# Edits to a minibinder against probable chorismate pyruvate-lyase

The target is probable chorismate pyruvate-lyase.

Target sequence: MTRAVREAARRWQRAPGSLTQRLFAWGGEVRVQRLVQAVQPLLPGEAADLGVAPGTRCLVREVVLRVGDAPVVWARSVAPASSLQGPWKALAGLGQRPLAALLFVDPRVSRTPLAAHWHGRGSVWHHRADEAWRAAAGQPWPANVVAARSSVFTRGGVPLRVFEAFVPGISGPLMR

Starting binder sequence: DDEFADLTVKALSKILRFEEGSKNQEINMELLRIIYVLGDDAKNDDEMELAKELMKILIKIVDIKLEEEANN

Predicted structure:
């Protein structure tokens, strides 16, 4: 990964507000391709961020965000499965709607500061990015490192973790 | 409610076309948040229909302001 690409990724990781909102501003039309919406095992670090015991049943939603036909973001959201009957009930019925953008509209949702992630080849997270990108774009994640960010949203005391990984080279247009 | 969610996303996408940090964006984002709470808190069909109509009005206001900026 070049220095320029790494610096651009860091700007994305620290950019305030919703990545999905920034894509709406840049592209005008953002499409959501749903890959997963089911109760599934958590990935490393997710249970700790949610403040739940390892093995807690969680709803997992994975999507790829597209600007036009170009896939640009892999997003993974997780919440305790019990929250589907409470504050995150809407997550179950979301369909193709952009969850992250709507989270920033709701004034009763709080969130943690953004955390940056750099997942190299050989990690579980990179392997899952490869699977998601193959499903959505027909090729593995197009870099040796998955540059990503996450935060935990809270509504009614119940956590929802959102993770967003950006394709290399996306940041220039979307940082304007 | 599916229609309300669709209207909310439509309003949001239009408001984000204003320059970031502009008064047009800030004011209309605040209106969007208020109407969103009204719809989220709706307890019956009448309250939900009111929230939907308010969201449609917001979209019209935003469209007018976007057209004005495009002509300048």

All structures, and the direction of every change in binding, are computed predictions that have not been checked by experiment.

## 1. Candidate L16I

L16, in the binder's first helix, lies against target residues Q21, F24 and A25. Replacing it with isoleucine leaves predicted affinity about the same. I16 touches the same residues, which suggests that this helical patch accepts either branching pattern in a nonpolar side chain of this size. The starting design remains the running best.

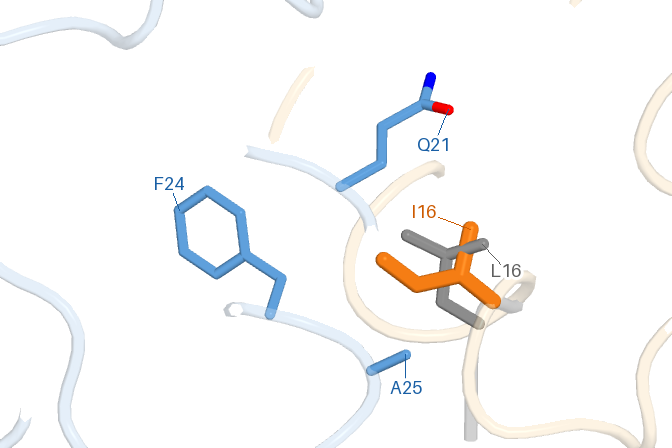
L16I beside target Q21, F24 and A25, with the old side chain in gray, the new one in orange and target residues in blue. Throughout, dashed lines are the polar contacts of just the one model drawn; the text counts only contacts that most of the models share.

## 2. Candidate V37A

The edit shortens V37, which sits in the binder's second helix and contacts P107 and R108 in a target loop. The predicted effect is negative. No reliable bound arrangement emerges, so the contacts of A37 cannot be described. A lone methyl group probably covers too little of the proline ring and the arginine's hydrocarbon stem. Valine stays.

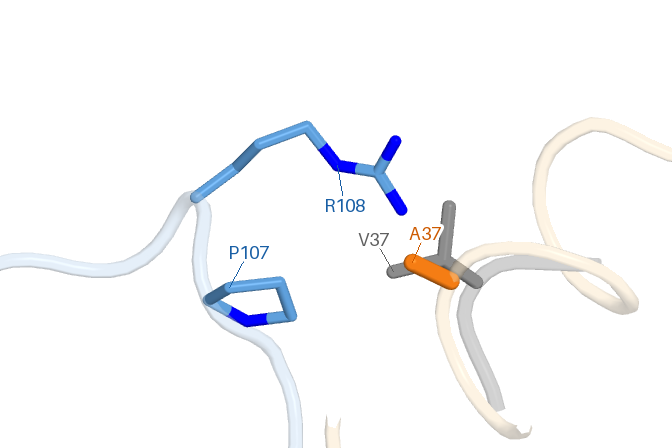
V37A with target P107 and R108.

## 3. Candidate A5M

A5, near the start of the binder's first helix, touches target R97. With methionine in its place, the modelled interaction gets stronger. M5 retains R97 and also reaches target L102, although binder L16 loses touch with target A25. The long, flexible side chain likely helps by covering nonpolar surface beyond alanine's reach. A5M is carried forward into the running best.

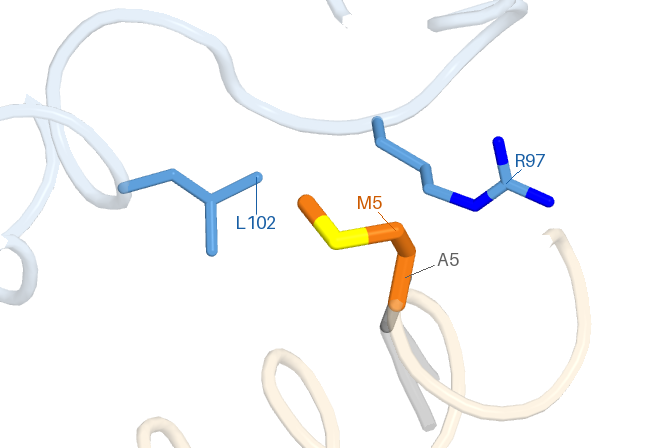
A5M with target R97 and L102.

## 4. Candidate L12S

Serine replaces L12, a first-helix binder residue resting on target A101 and V105. This candidate ranks about level with the running best. S12 makes no lasting contact with the target, and binder V9 no longer touches target L102. The contacts do not explain why these losses cost so little; leucine may simply contribute little here. The edit is not kept.

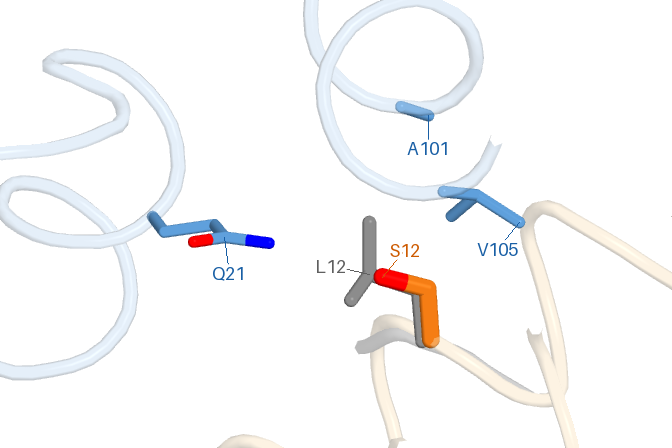
L12S with target Q21, A101 and V105.

## 5. Candidate V37P

Binder V37, which in the running best touches only target P107, becomes proline. Predicted affinity is higher. P37 contacts both P107 and R108, and binder D41 gains a salt bridge to target R155. Proline often disturbs a helix, but here its compact ring may fit the target loop closely, and a local backbone adjustment could help position D41. The running best now carries A5M and V37P.

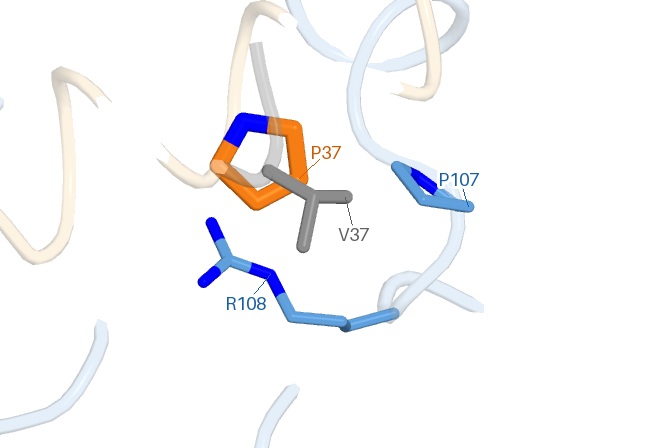
V37P with target P107 and R108.

## 6. Candidate L32Q

L32, in the binder's second helix, rests against target V105, and the edit makes it glutamine. The modelled interaction gets much weaker. The candidate cannot be placed on the target with confidence. A plausible reason is that a polar amide is poorly suited to the nonpolar surface of valine, where it would shed water without finding a hydrogen-bond partner. Leucine is retained.

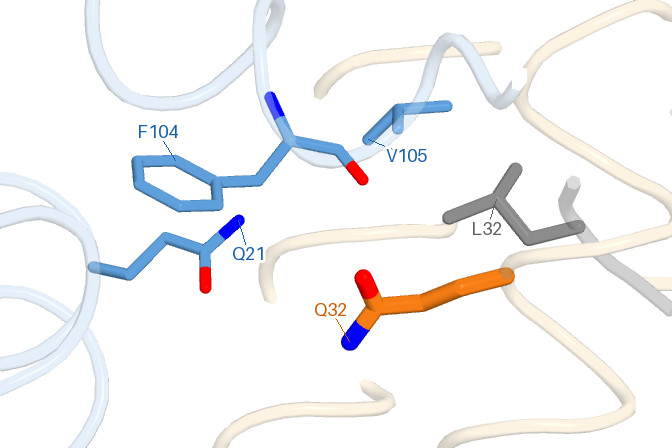
L32Q laid onto the earlier design's pose, with target Q21, F104 and V105.

## 7. Candidate E20P

This edit puts proline at E20, a binder loop residue with no persistent target contact in the running best. The predicted effect is essentially neutral. P20 does not engage the target either. The loop appears to tolerate a more restricted backbone without benefiting from it, and the running best is unchanged.

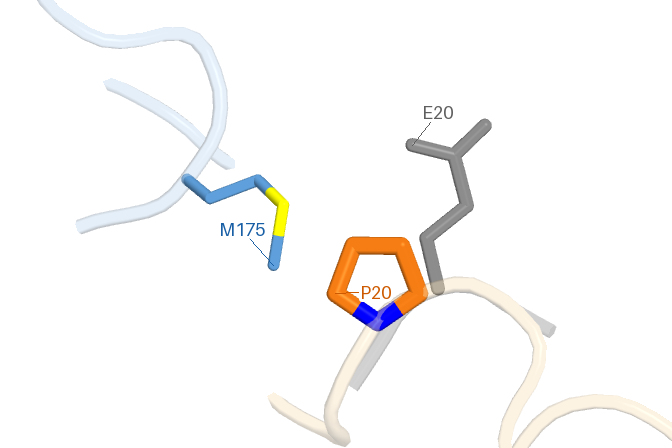
E20P with target M175.

## 8. Candidate Y36R

Y36, in the binder's second helix, lies against target V105 and D106. The arginine variant ranks far lower. Its binding mode is too uncertain for contacts to be assigned. Although arginine could in principle pair with D106, it lacks the aromatic ring that covers V105, and it brings positive charge toward target R108. Loss of that ring is a likely cause, and tyrosine stays.

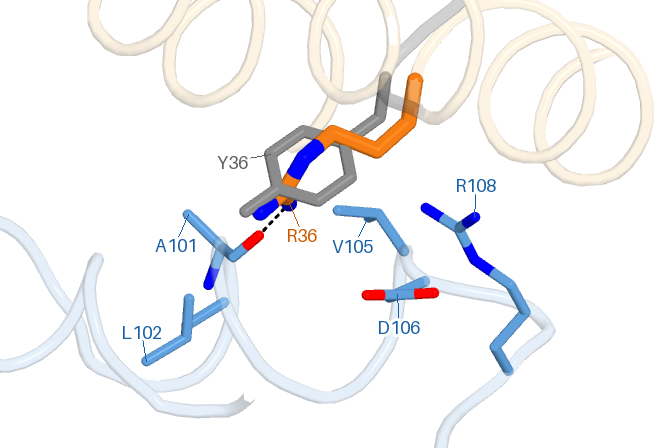
Y36R with target A101, L102, V105, D106 and R108.

## 9. Candidate P37K

Lysine replaces binder P37, which contacts target P107 and R108. Predicted affinity is much lower, and no dependable complex is obtained. A long, positively charged side chain probably fits this spot poorly and may be repelled by R108. Taken with the alanine and valine results, this points to a preference for a compact nonpolar residue with more surface than alanine. P37 remains.

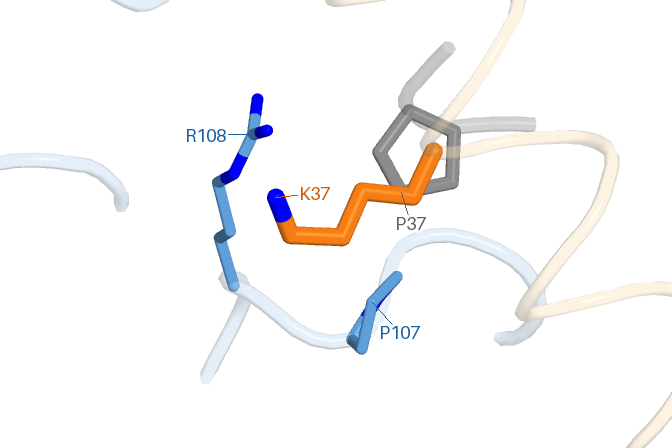
P37K with target P107 and R108.

## 10. Candidate L12Y

Binder L12, now touching target Q21, A101 and V105, is changed to tyrosine. The predicted effect is positive. Y12 keeps A101 and V105, contacts A100 in place of Q21, and forms a hydrogen bond to target S18.

Elsewhere, binder R17 comes against target F24, and binder Q25 forms a hydrogen bond to target Q21. Target L102 loses binder V9 but regains binder M5, whose contact with it comes and goes between models. Since serine and leucine perform alike, the gain plausibly comes from something neither offers: a broad ring that covers nonpolar surface while holding a hydroxyl far enough out to reach S18. L12Y joins A5M and V37P in the running best.

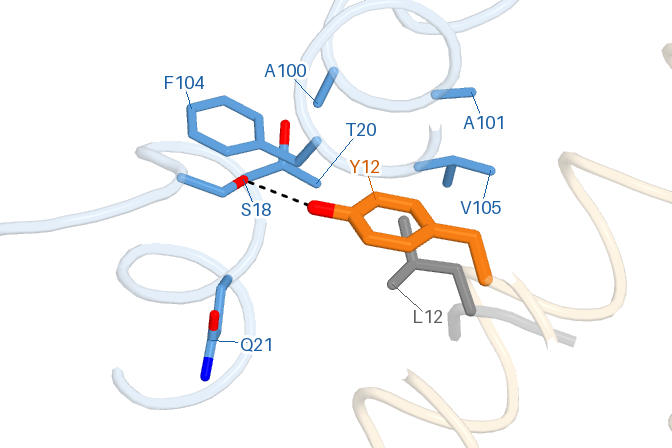
L12Y with target S18, T20, Q21, A100, A101, F104 and V105.

## 11. Candidate R33F

R33, in the binder's second helix, donates a hydrogen bond to the backbone of target F104 and lies along V105 and P107. With phenylalanine here, the modelled interaction gets weaker. F33 still touches V105 and P107 but cannot make the backbone hydrogen bond, and the bond from binder Q25 to target Q21 also disappears. Nonpolar contact alone seems insufficient at this position, so arginine is kept.

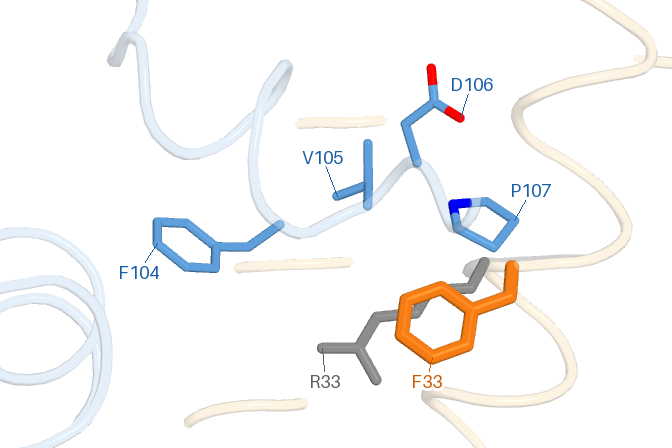
R33F with target F104, V105, D106 and P107.

## 12. Candidate R17K

The edit exchanges R17, which sits in the binder's first helix and leans on target F24, for lysine. Predicted affinity hardly changes. K17 preserves the charge but has no consistent contact with the target, implying that the contact with F24 adds little. The running best keeps R17.

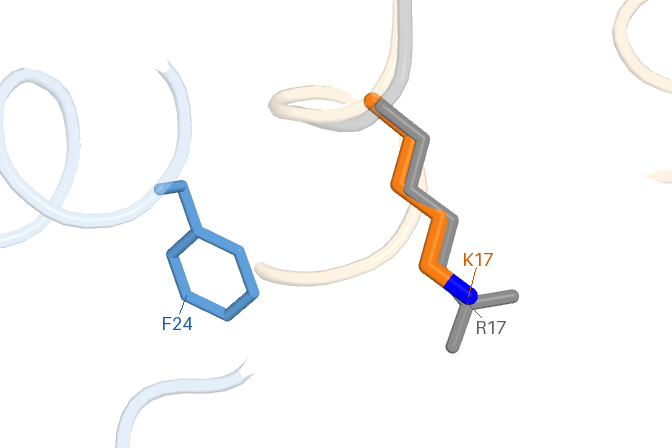
R17K with target F24.

## 13. Candidate Y36E

Binder Y36, still set against target V105 and D106, is replaced by glutamate. The predicted effect is strongly negative, and the position of the binder on the target becomes uncertain. Glutamate might be repelled by D106, but oppositely charged arginine also causes a large predicted loss. The simpler inference is that this site needs a large, uncharged side chain such as tyrosine. The edit is discarded.

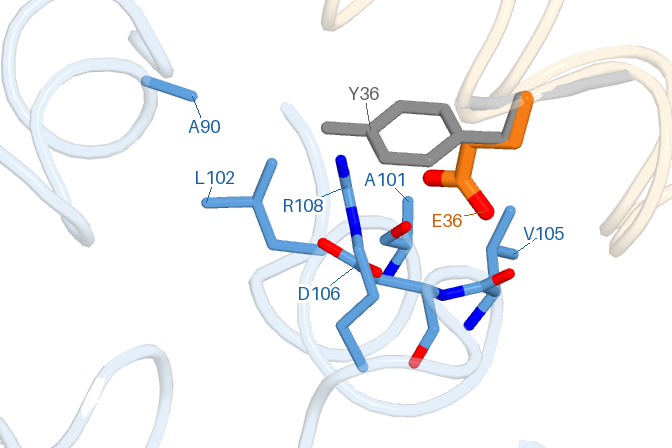
Y36E laid onto the earlier design's pose, with target A90, A101, L102, V105, D106 and R108.

## 14. Candidate D41N

D41, in the binder's second helix, forms a salt bridge with target R108. Asparagine, similar in shape but neutral, gives a candidate that ranks lower. N41 makes a hydrogen bond to R108 instead, and binder P37 loses its contact with that arginine. The negative charge therefore seems to matter, perhaps also by holding R108 against the proline. Aspartate is retained.

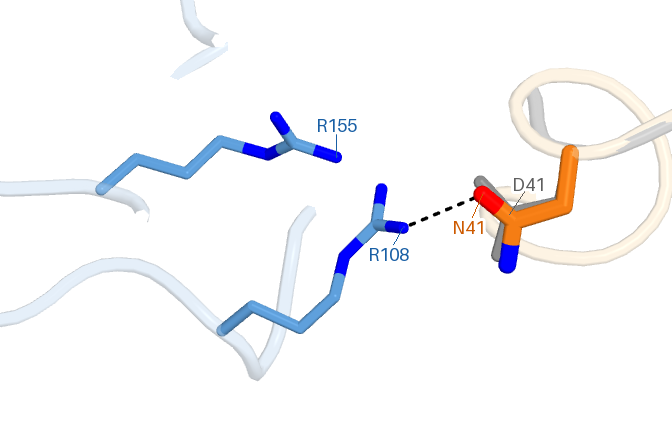
D41N with target R108 and R155.

## 15. Candidate S13Q

S13, in the binder's first helix, has no stable target contact in the running best and is lengthened to glutamine. The modelled interaction is about as strong as before. Q13 only grazes target V30 and P98, probably too lightly to contribute, and the edit is not carried forward.

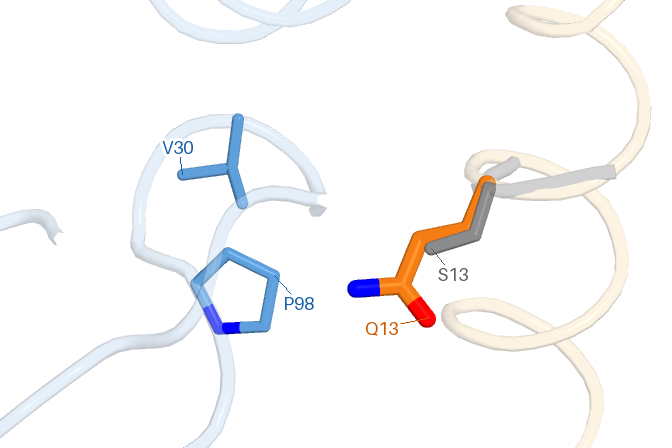
S13Q with target V30 and P98.

## Final design and target preferences

The best design overall combines A5M, V37P and L12Y. It ranks far higher than the starting design, and its interface is predicted with confidence.

Final binder sequence: DDEFMDLTVKAYSKILRFEEGSKNQEINMELLRIIYPLGDDAKNDDEMELAKELMKILIKIVDIKLEEEANN

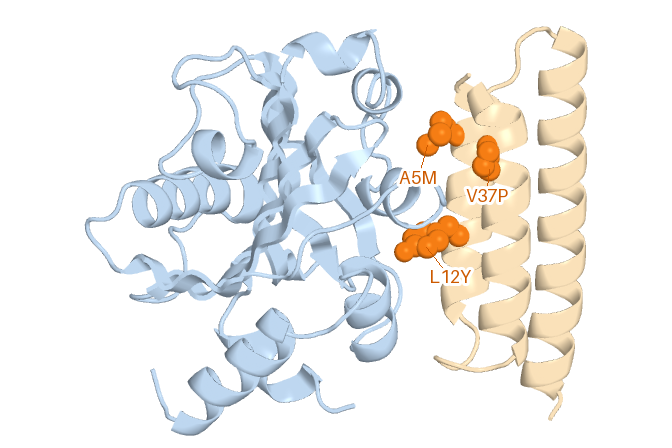
The whole final complex, with the target in pale blue, the binder in pale orange and side chains that differ from the start as orange spheres.

The predictions favor a binder whose second helix closely matches the target loop from V105 to R108. This calls for nonpolar leucine at binder position 32 and aromatic tyrosine at 36, both against target V105, and compact proline at 37 against target P107 and R108. Polar contacts complete the patch, with arginine at 33 bonding to the target F104 backbone and aspartate at 41 pairing with target R108.

On the first helix, the predictions favor a long nonpolar side chain at position 5, reaching target R97 and L102, and tyrosine at 12, covering target A100, A101 and V105 while bonding to S18. Binder D2 and D6 pair with target R97, and binder D40 with target R108 and R155, but these positions are untested. Binder positions 13, 16, 17 and 20 tolerate the substitutions tried without predicted gain.

The changes to avoid, according to the predictions, are above all a polar residue at binder position 32, a charged one at 36 and lysine at 37. Smaller but clear predicted losses follow from shrinking position 37 to alanine, removing the hydrogen-bond donor at 33 or neutralizing the charge at 41.